Student: How can a small helical binder grip a surface that mixes exposed aromatic rings, polar strand edges and charges of both signs? That is the problem on the cupin fold metalloprotein WbuC from Sphingomonadaceae.

The target sequence is: MEAIDRTFLETLGRQAAASPRRRQHFNLHTSYADPCQRLVNYLWHDSYIRPHRHSADPKPETLIALQGQMGCIDFDGNGNVVSVVRFGAGSDCAAIIVEPGEWHTVVALTEAAALLEVKAGPFDPSAAKEPALWAAEEGSDAANVYLARLQALFG

The starting binder, of 92 residues, is: SSFLDSLSKEELEKLKNIIISILKYLKKKGEKKALFELIDLIFKVYRKQFGGSRIALQRAVDESDDDSSESNVRRFFFNLFNQADNVVEDFY

Backbone model:
């Protein structure tokens, strides 16, 4: 039995802080053939995840809050916001389900946050996620402004 | 014991950097199958030597502050897997 405890998340948070992306992905499986793909993602408030979808291998993605509060944002194909949902600490929502092929991203609403993502395996390496061309690139000058606008959708 | 146990801290760092450079190269070239097969092979080497989960690996590294051969090899795998996860994040 292995625990995703506070010490595990604190170490992941330190790695996220040192990462240029200000987040740290952690795959819990040790094989990409695993029928149950699971990962933890720890993200700081200034971590920008470019809106994206999985058009080549569309699967539902379940996102469960482990720490802090986050916002999930759905978009149409032109970059218009379709819906927003808060989840995690201080909300009445523990988890989000992103339907197959939806344009989406997640933003942290607290100083830091962590989520567990679950989706069907096996992982198909030929099916890359599709970044939204209407959204700022990660690491660009525009990314910080865009992230702040996305976070402002939640108040 | 293994070949990795015979390497110094500096040699382990160099080996880790070489492996990460290969992973980044395979990703850049679009050699996705080879990329994931190499990471799966690295997982197999780790499991054979330690037999533990990745969570157990992180806990062992977080609790250790010595320079023993075993601790250095654990840090090698821990840092290698974290960087491999960052390389493959774009596919998730």
């Amino acid at each position: 039995m292995e625990a995703i405890d506070r010490t595990f998340l604190e170490t992941l948070g330190r790695q996220a802080a040192a990462s240029p992306r200000r987040r740290q992905h952690f795959n819990l499986h040790t094989s990409y053939a695993d029928p149950c793909q699971r990962l933890v993602n720890y993200l700081w408030h200034d971590s920008y995840i470019r809106p994206h979808r999985h058009s080549a291998d569309p699967k539902p993605e379940t996102l469960i809050a482990l720490q802090g509060q986050m916002g999930c944002i759905d978009f149409d194909g032109n970059g218009n916001v379709v819906s927003v949902v808060r989840f995690g600490a201080g909300s009445d929502c523990a988890a989000i389900i992103v339907e197959p092929g939806e344009w989406h991203t997640v933003v942290a609403l607290t100083e830091a946050a962590a989520l567990l993502e679950v989706k069907a395996g096996p992982f198909d390496p030929s099916a890359a996620k599709e970044p939204a061309l209407w959204a700022a690139e990660e690491g660009s000058d525009a990314a910080n402004v865009y992230l702040a606008r996305l976070q402002a959708l939640f108040g | 014991s293994s070949f990795l146990d015979s390497l110094s801290k500096e040699e382990l760092e160099k080996l880790k950097n070489i492996i990460i450079s290969i992973l980044k190269y395979l990703k850049k070239k679009g050699e996705k199958k080879a990329l994931f097969e190499l990471i799966d092979l690295i997982f197999k080497v780790y499991r054979k030597q330690f037999g533990g989960s990745r969570i157990a690996l992180q806990r062992a590294v977080d609790e250790s502050d010595d320079d023993s051969s075993e601790s250095n090899v654990r840090r090698f795998f821990f840092n290698l897997f974290n960087q491999a996860d960052n390389v493959v994040e774009d596919f998730y």

Tutor: Rings generally want nonpolar cover, while buried polar groups need partners. Every structure and binding effect here is a computed estimate, not a measurement. Mutations are always in the binder, and each candidate is compared with the baseline, the best design so far.

Student: What about aspartate 90 to glutamate with phenylalanine 91 to tyrosine? Asp90 pairs with target Arg21, and Phe91 rests against target Phe123 and Ala128.

Tutor: Computed binding is essentially unchanged, so the baseline stays. Glu90 gives up the salt bridge and only grazes target Lys129, while Tyr91 keeps the ring's contacts. That bridge may be dispensable.

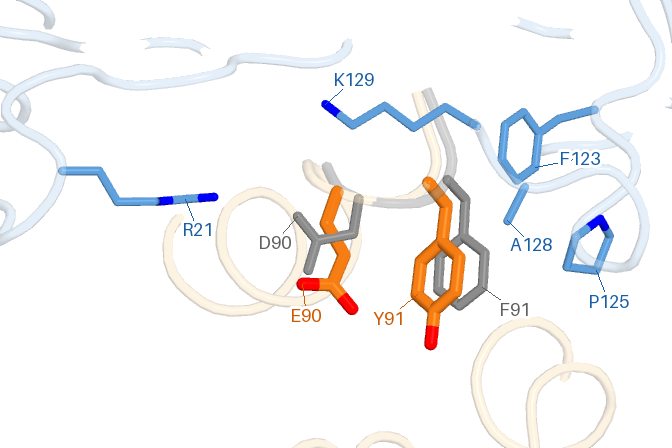
Aspartate 90 to glutamate and phenylalanine 91 to tyrosine near target Arg21, Phe123 and Lys129, with old side chains gray, new ones orange and target residues blue. In every panel, a dashed line is a polar contact in that particular model; some don't hold up in repeat predictions, and the text doesn't count them.

Student: And aspartate 85 to asparagine with glutamate 89 to arginine? Asp85 lies along target His25 to Asn27, and Glu89 bridges to target Arg21 and Arg23.

Tutor: Predicted affinity holds level, and neither is kept. Asn85 hydrogen-bonds to His25. Arg89 loses the salt bridges and brings positive charge beside Arg21, though its backbone bonds there. Gains and losses may cancel.

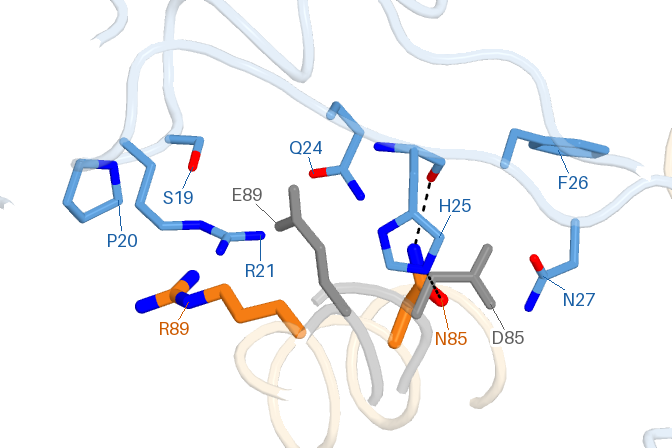
Aspartate 85 to asparagine and glutamate 89 to arginine, beside target Arg21, His25 and Asn27.

Student: Suppose aspartate 85 to asparagine comes with asparagine 86 to glutamine? Asn86 hydrogen-bonds to target Gln24.

Tutor: That is a predicted gain, and both enter the baseline. Asn85 bonds to the target's His25 backbone. Gln86 retains Gln24 and adds bonds to target Ser19, Arg21 and the Arg23 backbone. Its extra reach plausibly helps, though it is not tested alone.

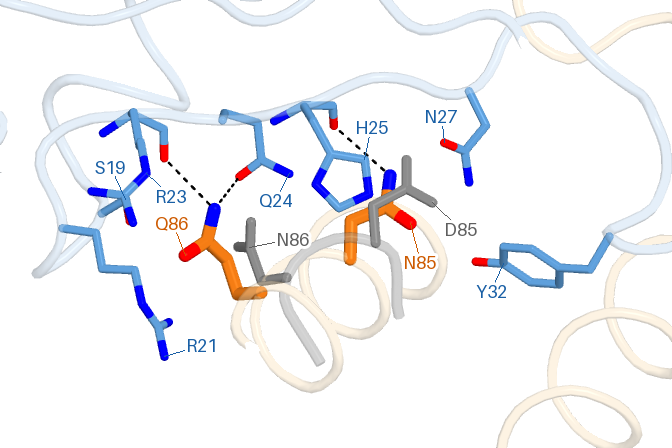
Aspartate 85 to asparagine and asparagine 86 to glutamine, near target Ser19, Arg23, Gln24 and His25.

Student: How about aspartate 62 to alanine with glutamate 89 to aspartate? Asp62 bonds to target Thr11, and Glu89 now meets target Arg21, Arg23 and His25.

Tutor: Computed binding goes down, so both are dropped. Ala62 has no lasting contact, while Asp89 shifts its salt bridge from Arg23 to Arg21. Uncovering Thr11 may be the cost.

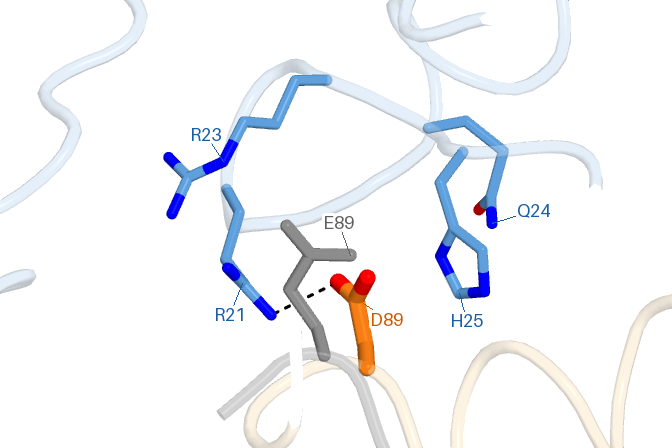
Glutamate 89 to aspartate, among target Arg21, Arg23 and His25.

Student: What of isoleucine 55 to threonine with glutamate 89 to serine? Besides Glu89's network, that alters Ile55's seat against target Glu2, Phe8, Phe26 and Leu28.

Tutor: This candidate is less likely to bind, by the model, and is set aside. Thr55 misses Phe26 and Leu28, and Ser89 bonds only to Arg21. Less nonpolar cover or the missing charge could explain it.

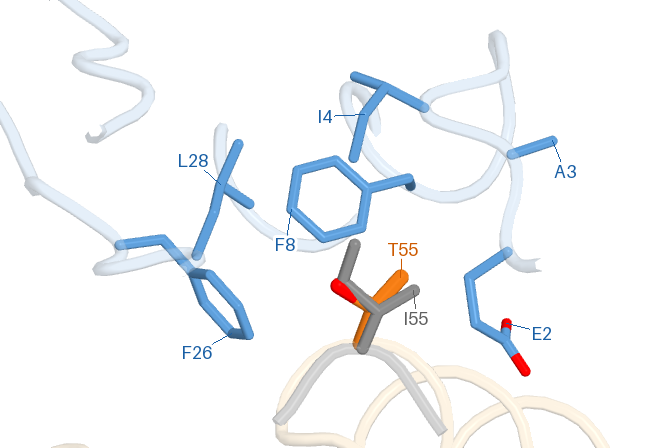
Isoleucine 55 to threonine, near target Phe8, Phe26 and Leu28.

Student: And alanine 56 to glutamate with arginine 59 to isoleucine? Ala56 brushes target Glu2, and Arg59 pairs with target Asp5.

Tutor: Predicted affinity decreases sharply, and the baseline stands. Glu56 sits near Glu2, and Ile59 loses touch with the target. Adding an acid while removing a base probably suits this acidic stretch poorly.

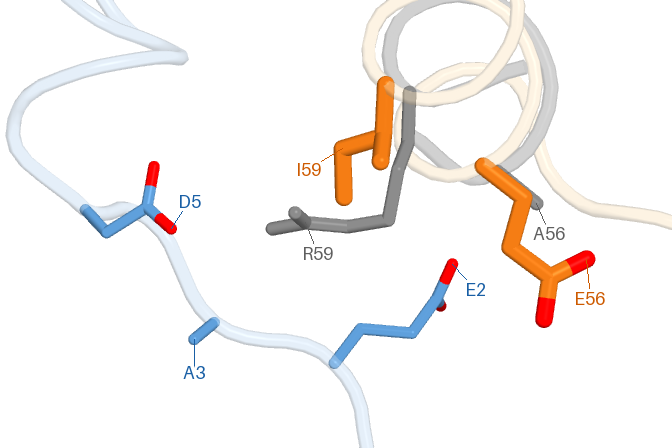
Alanine 56 to glutamate and arginine 59 to isoleucine, by target Glu2 and Asp5.

Student: What about phenylalanine 36 to tyrosine with isoleucine 55 to leucine? Phe36 nestles against target Tyr32, Phe123 and Pro125, and Ile55 against the Phe8 patch.

Tutor: The pair is computed to be strongly unfavorable and is discarded. Tyr36 keeps the same neighbors. Leu55 gains target Ala3 but loses Phe26 and Leu28, so shape may matter as well as hydrophobicity.

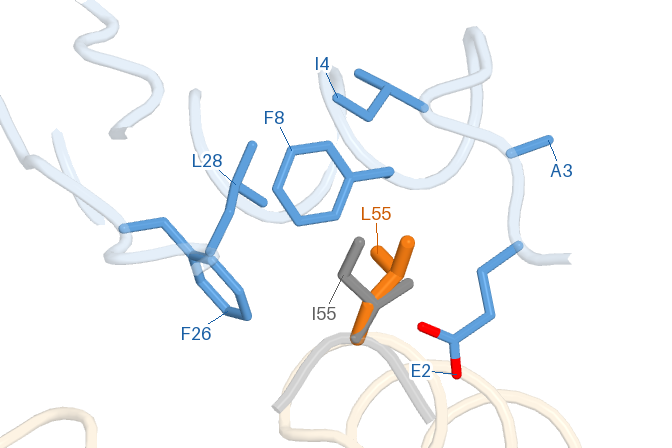
Isoleucine 55 to leucine, near target Ala3, Phe8, Phe26 and Leu28.

Student: And lysine 32 to glutamate with isoleucine 55 to asparagine, on that same patch? The binder's Lys32 leans on target Pro125.

Tutor: It is a large predicted loss, so neither stays. Glu32 still meets Pro125, but Asn55 touches only Phe8. Each replacement for Ile55 forfeits Phe26 and Leu28, a likely cause, although each has a companion mutation.

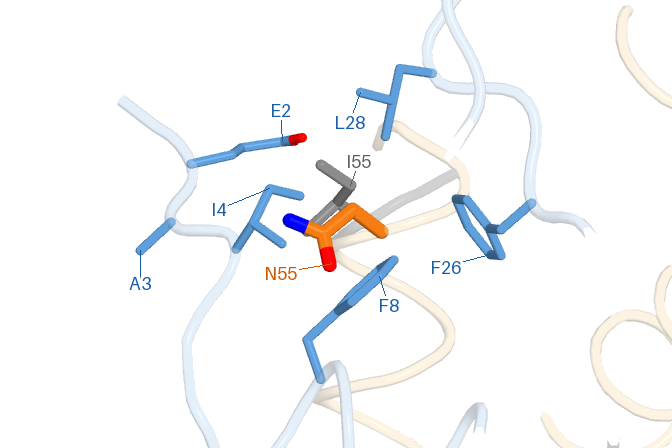
Isoleucine 55 to asparagine, near target Phe8, Phe26 and Leu28.

Student: How do arginine 54 to leucine and tyrosine 92 to glutamine fare? Arg54 touches target Phe26 and Asn27 and bonds to the His29 backbone. Tyr92 contacts target His25, Leu39 and Phe123.

Tutor: Predicted affinity increases, and both join the baseline. Leu54 lies against target Phe26 and Thr30, while Gln92 hydrogen-bonds to target His25 and Tyr32. Nonpolar cover for a ring and an amide for polar partners could each contribute.

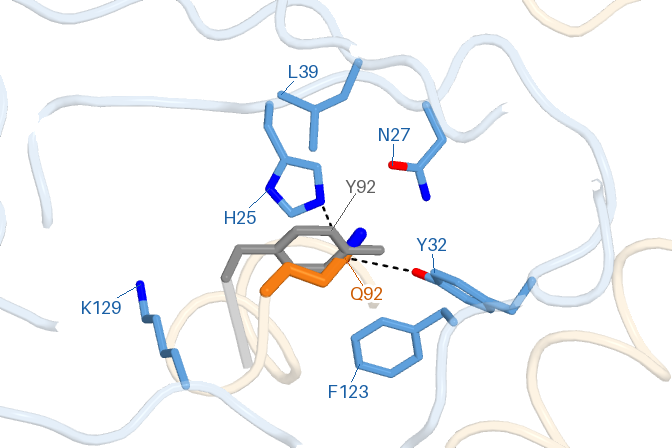
Tyrosine 92 to glutamine, among target His25, Tyr32, Leu39 and Phe123.

Student: Then leucine 54 to serine with glutamate 89 to glutamine? Leu54 covers Phe26 and Thr30, and Glu89 engages target Arg21, Arg23, His25 and Lys129.

Tutor: Computed binding goes down, leaving the baseline intact. Ser54 trades Thr30 for a bond to the target's Asn27 backbone, and Gln89 retains only Arg21. The thinner packing and the lost salt bridge are both suspects.

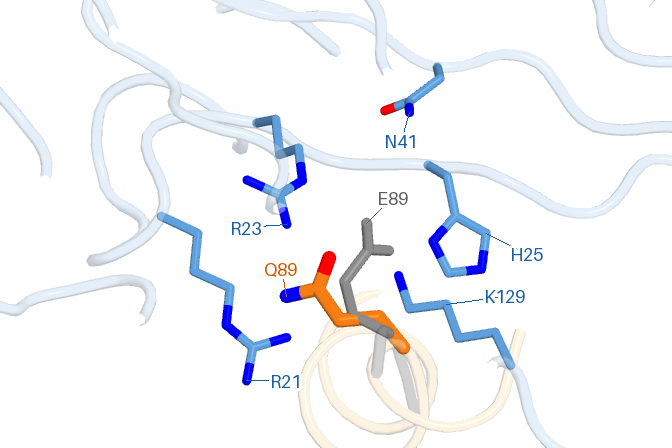
Glutamate 89 to glutamine, near target Arg21, Arg23, His25 and Lys129.

Student: What about asparagine 85 to aspartate with glutamine 86 to aspartate? Asn85 bonds to target His25 and Asn27, and Gln86 to target Arg21, Arg23 and Gln24.

Tutor: This is much less likely to bind, by the model, and is not kept. Asp85 holds only Asn27, and Asp86 only Arg21, albeit with a salt bridge. Amides can donate hydrogen bonds to backbone carbonyls and carboxylates cannot, which probably matters along this strand.

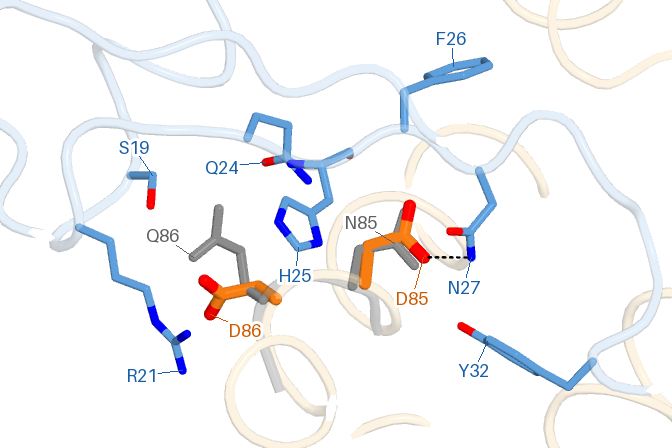
Asparagine 85 and glutamine 86 each changed to aspartate, beside target Arg21, Gln24, His25 and Asn27.

Student: And aspartate 62 to valine with asparagine 82 to alanine? Asp62 bonds to target Thr11, and Asn82 to target Gln15 and Gln24.

Tutor: The pair is computed to be favorable and becomes part of the baseline. Val62 rests on Thr11, which alanine did not, and Ala82 keeps the backbone bond to Gln24. The lost side-chain bonds may barely have repaid the cost of shedding water.

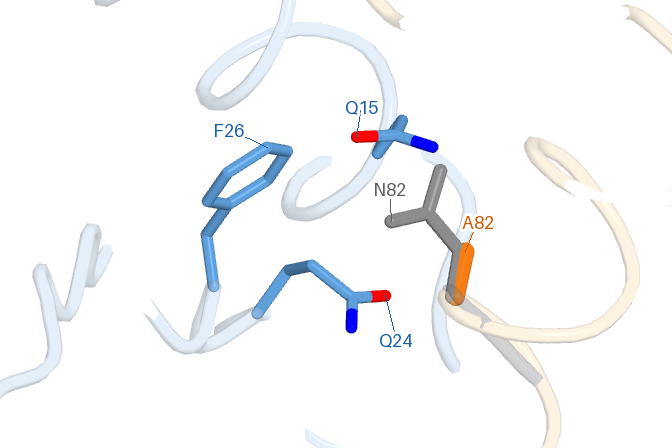
Asparagine 82 to alanine, near target Gln15, Gln24 and Phe26.

Student: What of phenylalanine 36 to tyrosine with alanine 56 to asparagine? Phe36 meets target Tyr32, Phe123 and Pro125, and Ala56 skims target Glu2.

Tutor: Predicted affinity decreases steeply, so both are dropped. Tyr36 keeps its neighbors and Asn56 presses against Glu2, so the contacts offer little explanation. Both candidates with Tyr36 fare badly, but so do both that enlarge Ala56.

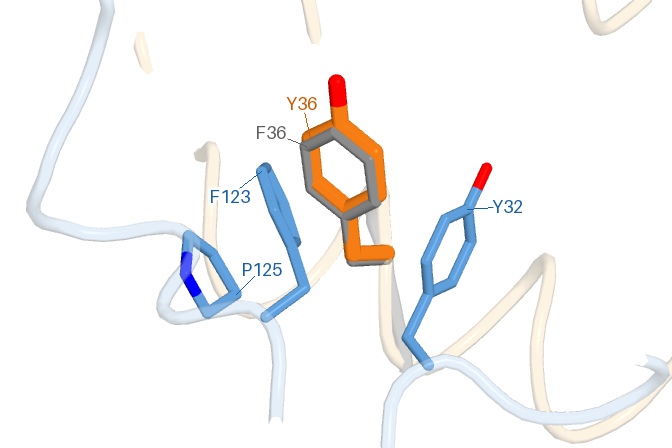
Phenylalanine 36 to tyrosine, against target Tyr32, Phe123 and Pro125.

Student: How about isoleucine 20 to valine with arginine 74 to lysine? Neither residue has a persistent target contact.

Tutor: Computed binding hardly moves, and the baseline stays. The replacements are conservative and also remain clear of the target, presumably leaving the interface undisturbed.

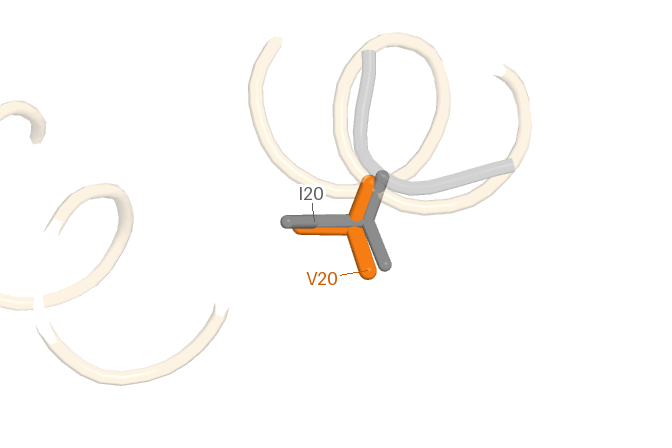
Isoleucine 20 to valine, with no target residue close enough to draw.

Student: And tyrosine 25 to aspartate with lysine 48 to glutamate? These binder residues also lack regular target contacts.

Tutor: The pair is computed to be neutral and is not adopted. Neither acid engages the target, so charge here seems to matter little.

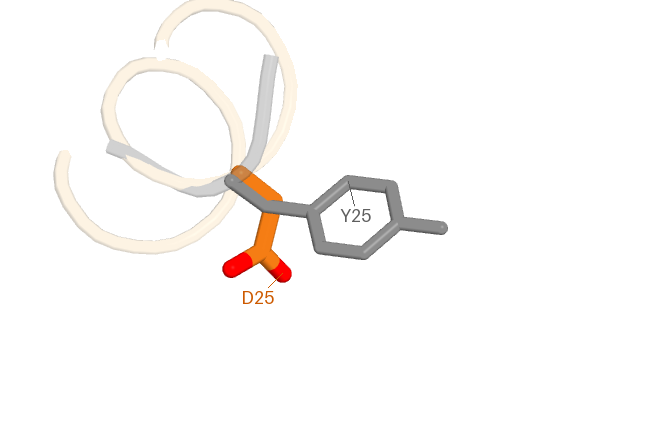
Tyrosine 25 to aspartate, with no target residue within drawing range.

Student: What about valine 73 to alanine with glutamate 89 to aspartate? Val73 is off the interface, while Glu89 pairs with target Arg23.

Tutor: Predicted affinity is about the same, so the baseline holds. Ala73 stays out of contact. Asp89 bridges to target Arg21 and Arg23 and keeps His25, though it nears target Glu138. Either acid seems workable, suggesting that Ala62 drove the earlier loss, albeit in a different baseline.

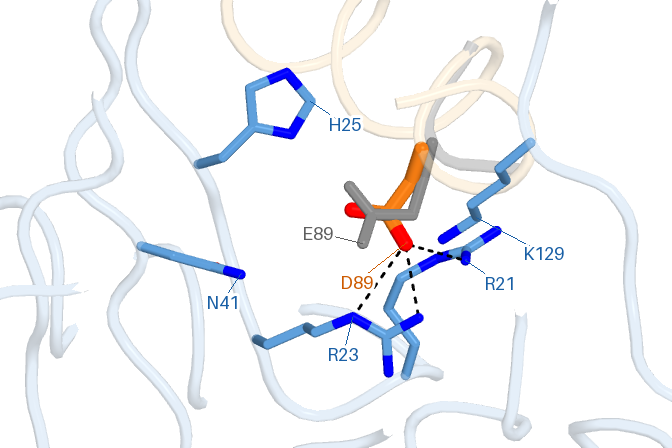
Glutamate 89 to aspartate, near target Arg21, Arg23, His25 and Lys129.

Student: And alanine 82 to glutamate with glutamate 89 to glutamine? Ala82's backbone bonds to target Gln24, and Glu89 engages target Arg21, Arg23, His25 and Lys129.

Tutor: That is a predicted loss, and neither is kept. Glu82 adds contact with target Gln15, but Gln89 again retains only Arg21. Losing that network plausibly hurts, although the earlier arginine candidate lost its salt bridges without a net penalty.

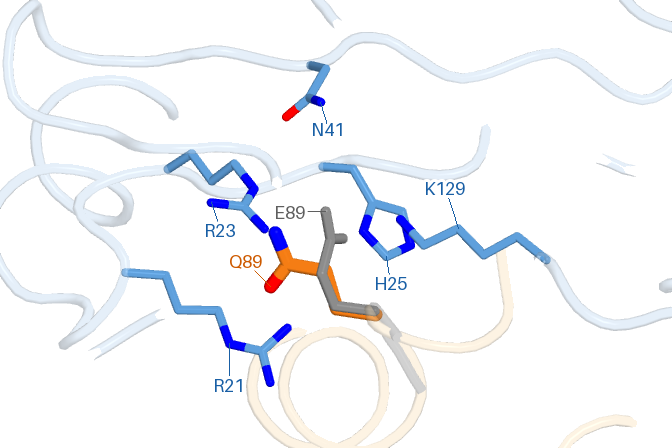
Glutamate 89 to glutamine, beside target Arg21, Arg23, His25 and Lys129.

Student: Which design is best overall?

Tutor: The one carrying Leu54, Val62, Ala82, Asn85, Gln86 and Gln92. It is far more likely to bind than the start, by the model, and its interface is predicted with confidence.

Its sequence is: SSFLDSLSKEELEKLKNIIISILKYLKKKGEKKALFELIDLIFKVYRKQFGGSLIALQRAVVESDDDSSESNVRRFFFNLFAQANQVVEDFQ

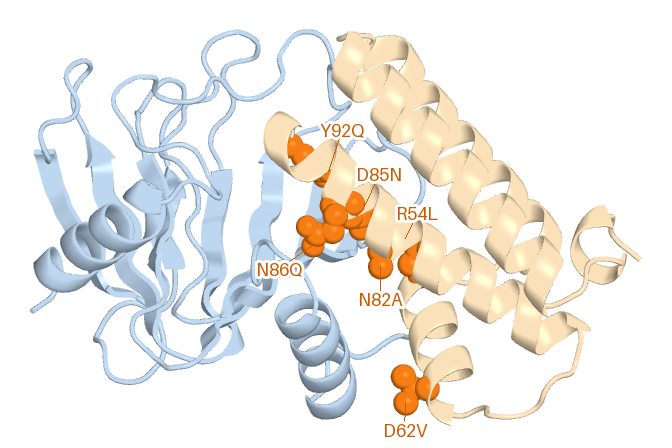
The final complex, with the target pale blue, the binder pale orange and side chains that differ from the start as orange spheres.

Student: So what does this target want from a binder?

Tutor: The predictions favor nonpolar cover from the binder's middle helices: Phe36 against target Tyr32, Phe123 and Pro125, Leu54 on target Phe26, Ile55 on target Phe8 and Leu28, and Val62 on target Thr11. Toward the binder's end, they favor a small Ala82, amides at 85, 86 and 92 to hydrogen-bond with the target's Arg21 to Asn27 stretch, and probably an acid at 89 facing target Arg23.

They disfavor replacing Ile55, tyrosine at 36, acids together at 85 and 86, and enlarging Ala56, especially with Arg59 removed from beside target Asp5. Since mutations come in pairs, these preferences for individual positions remain inferences.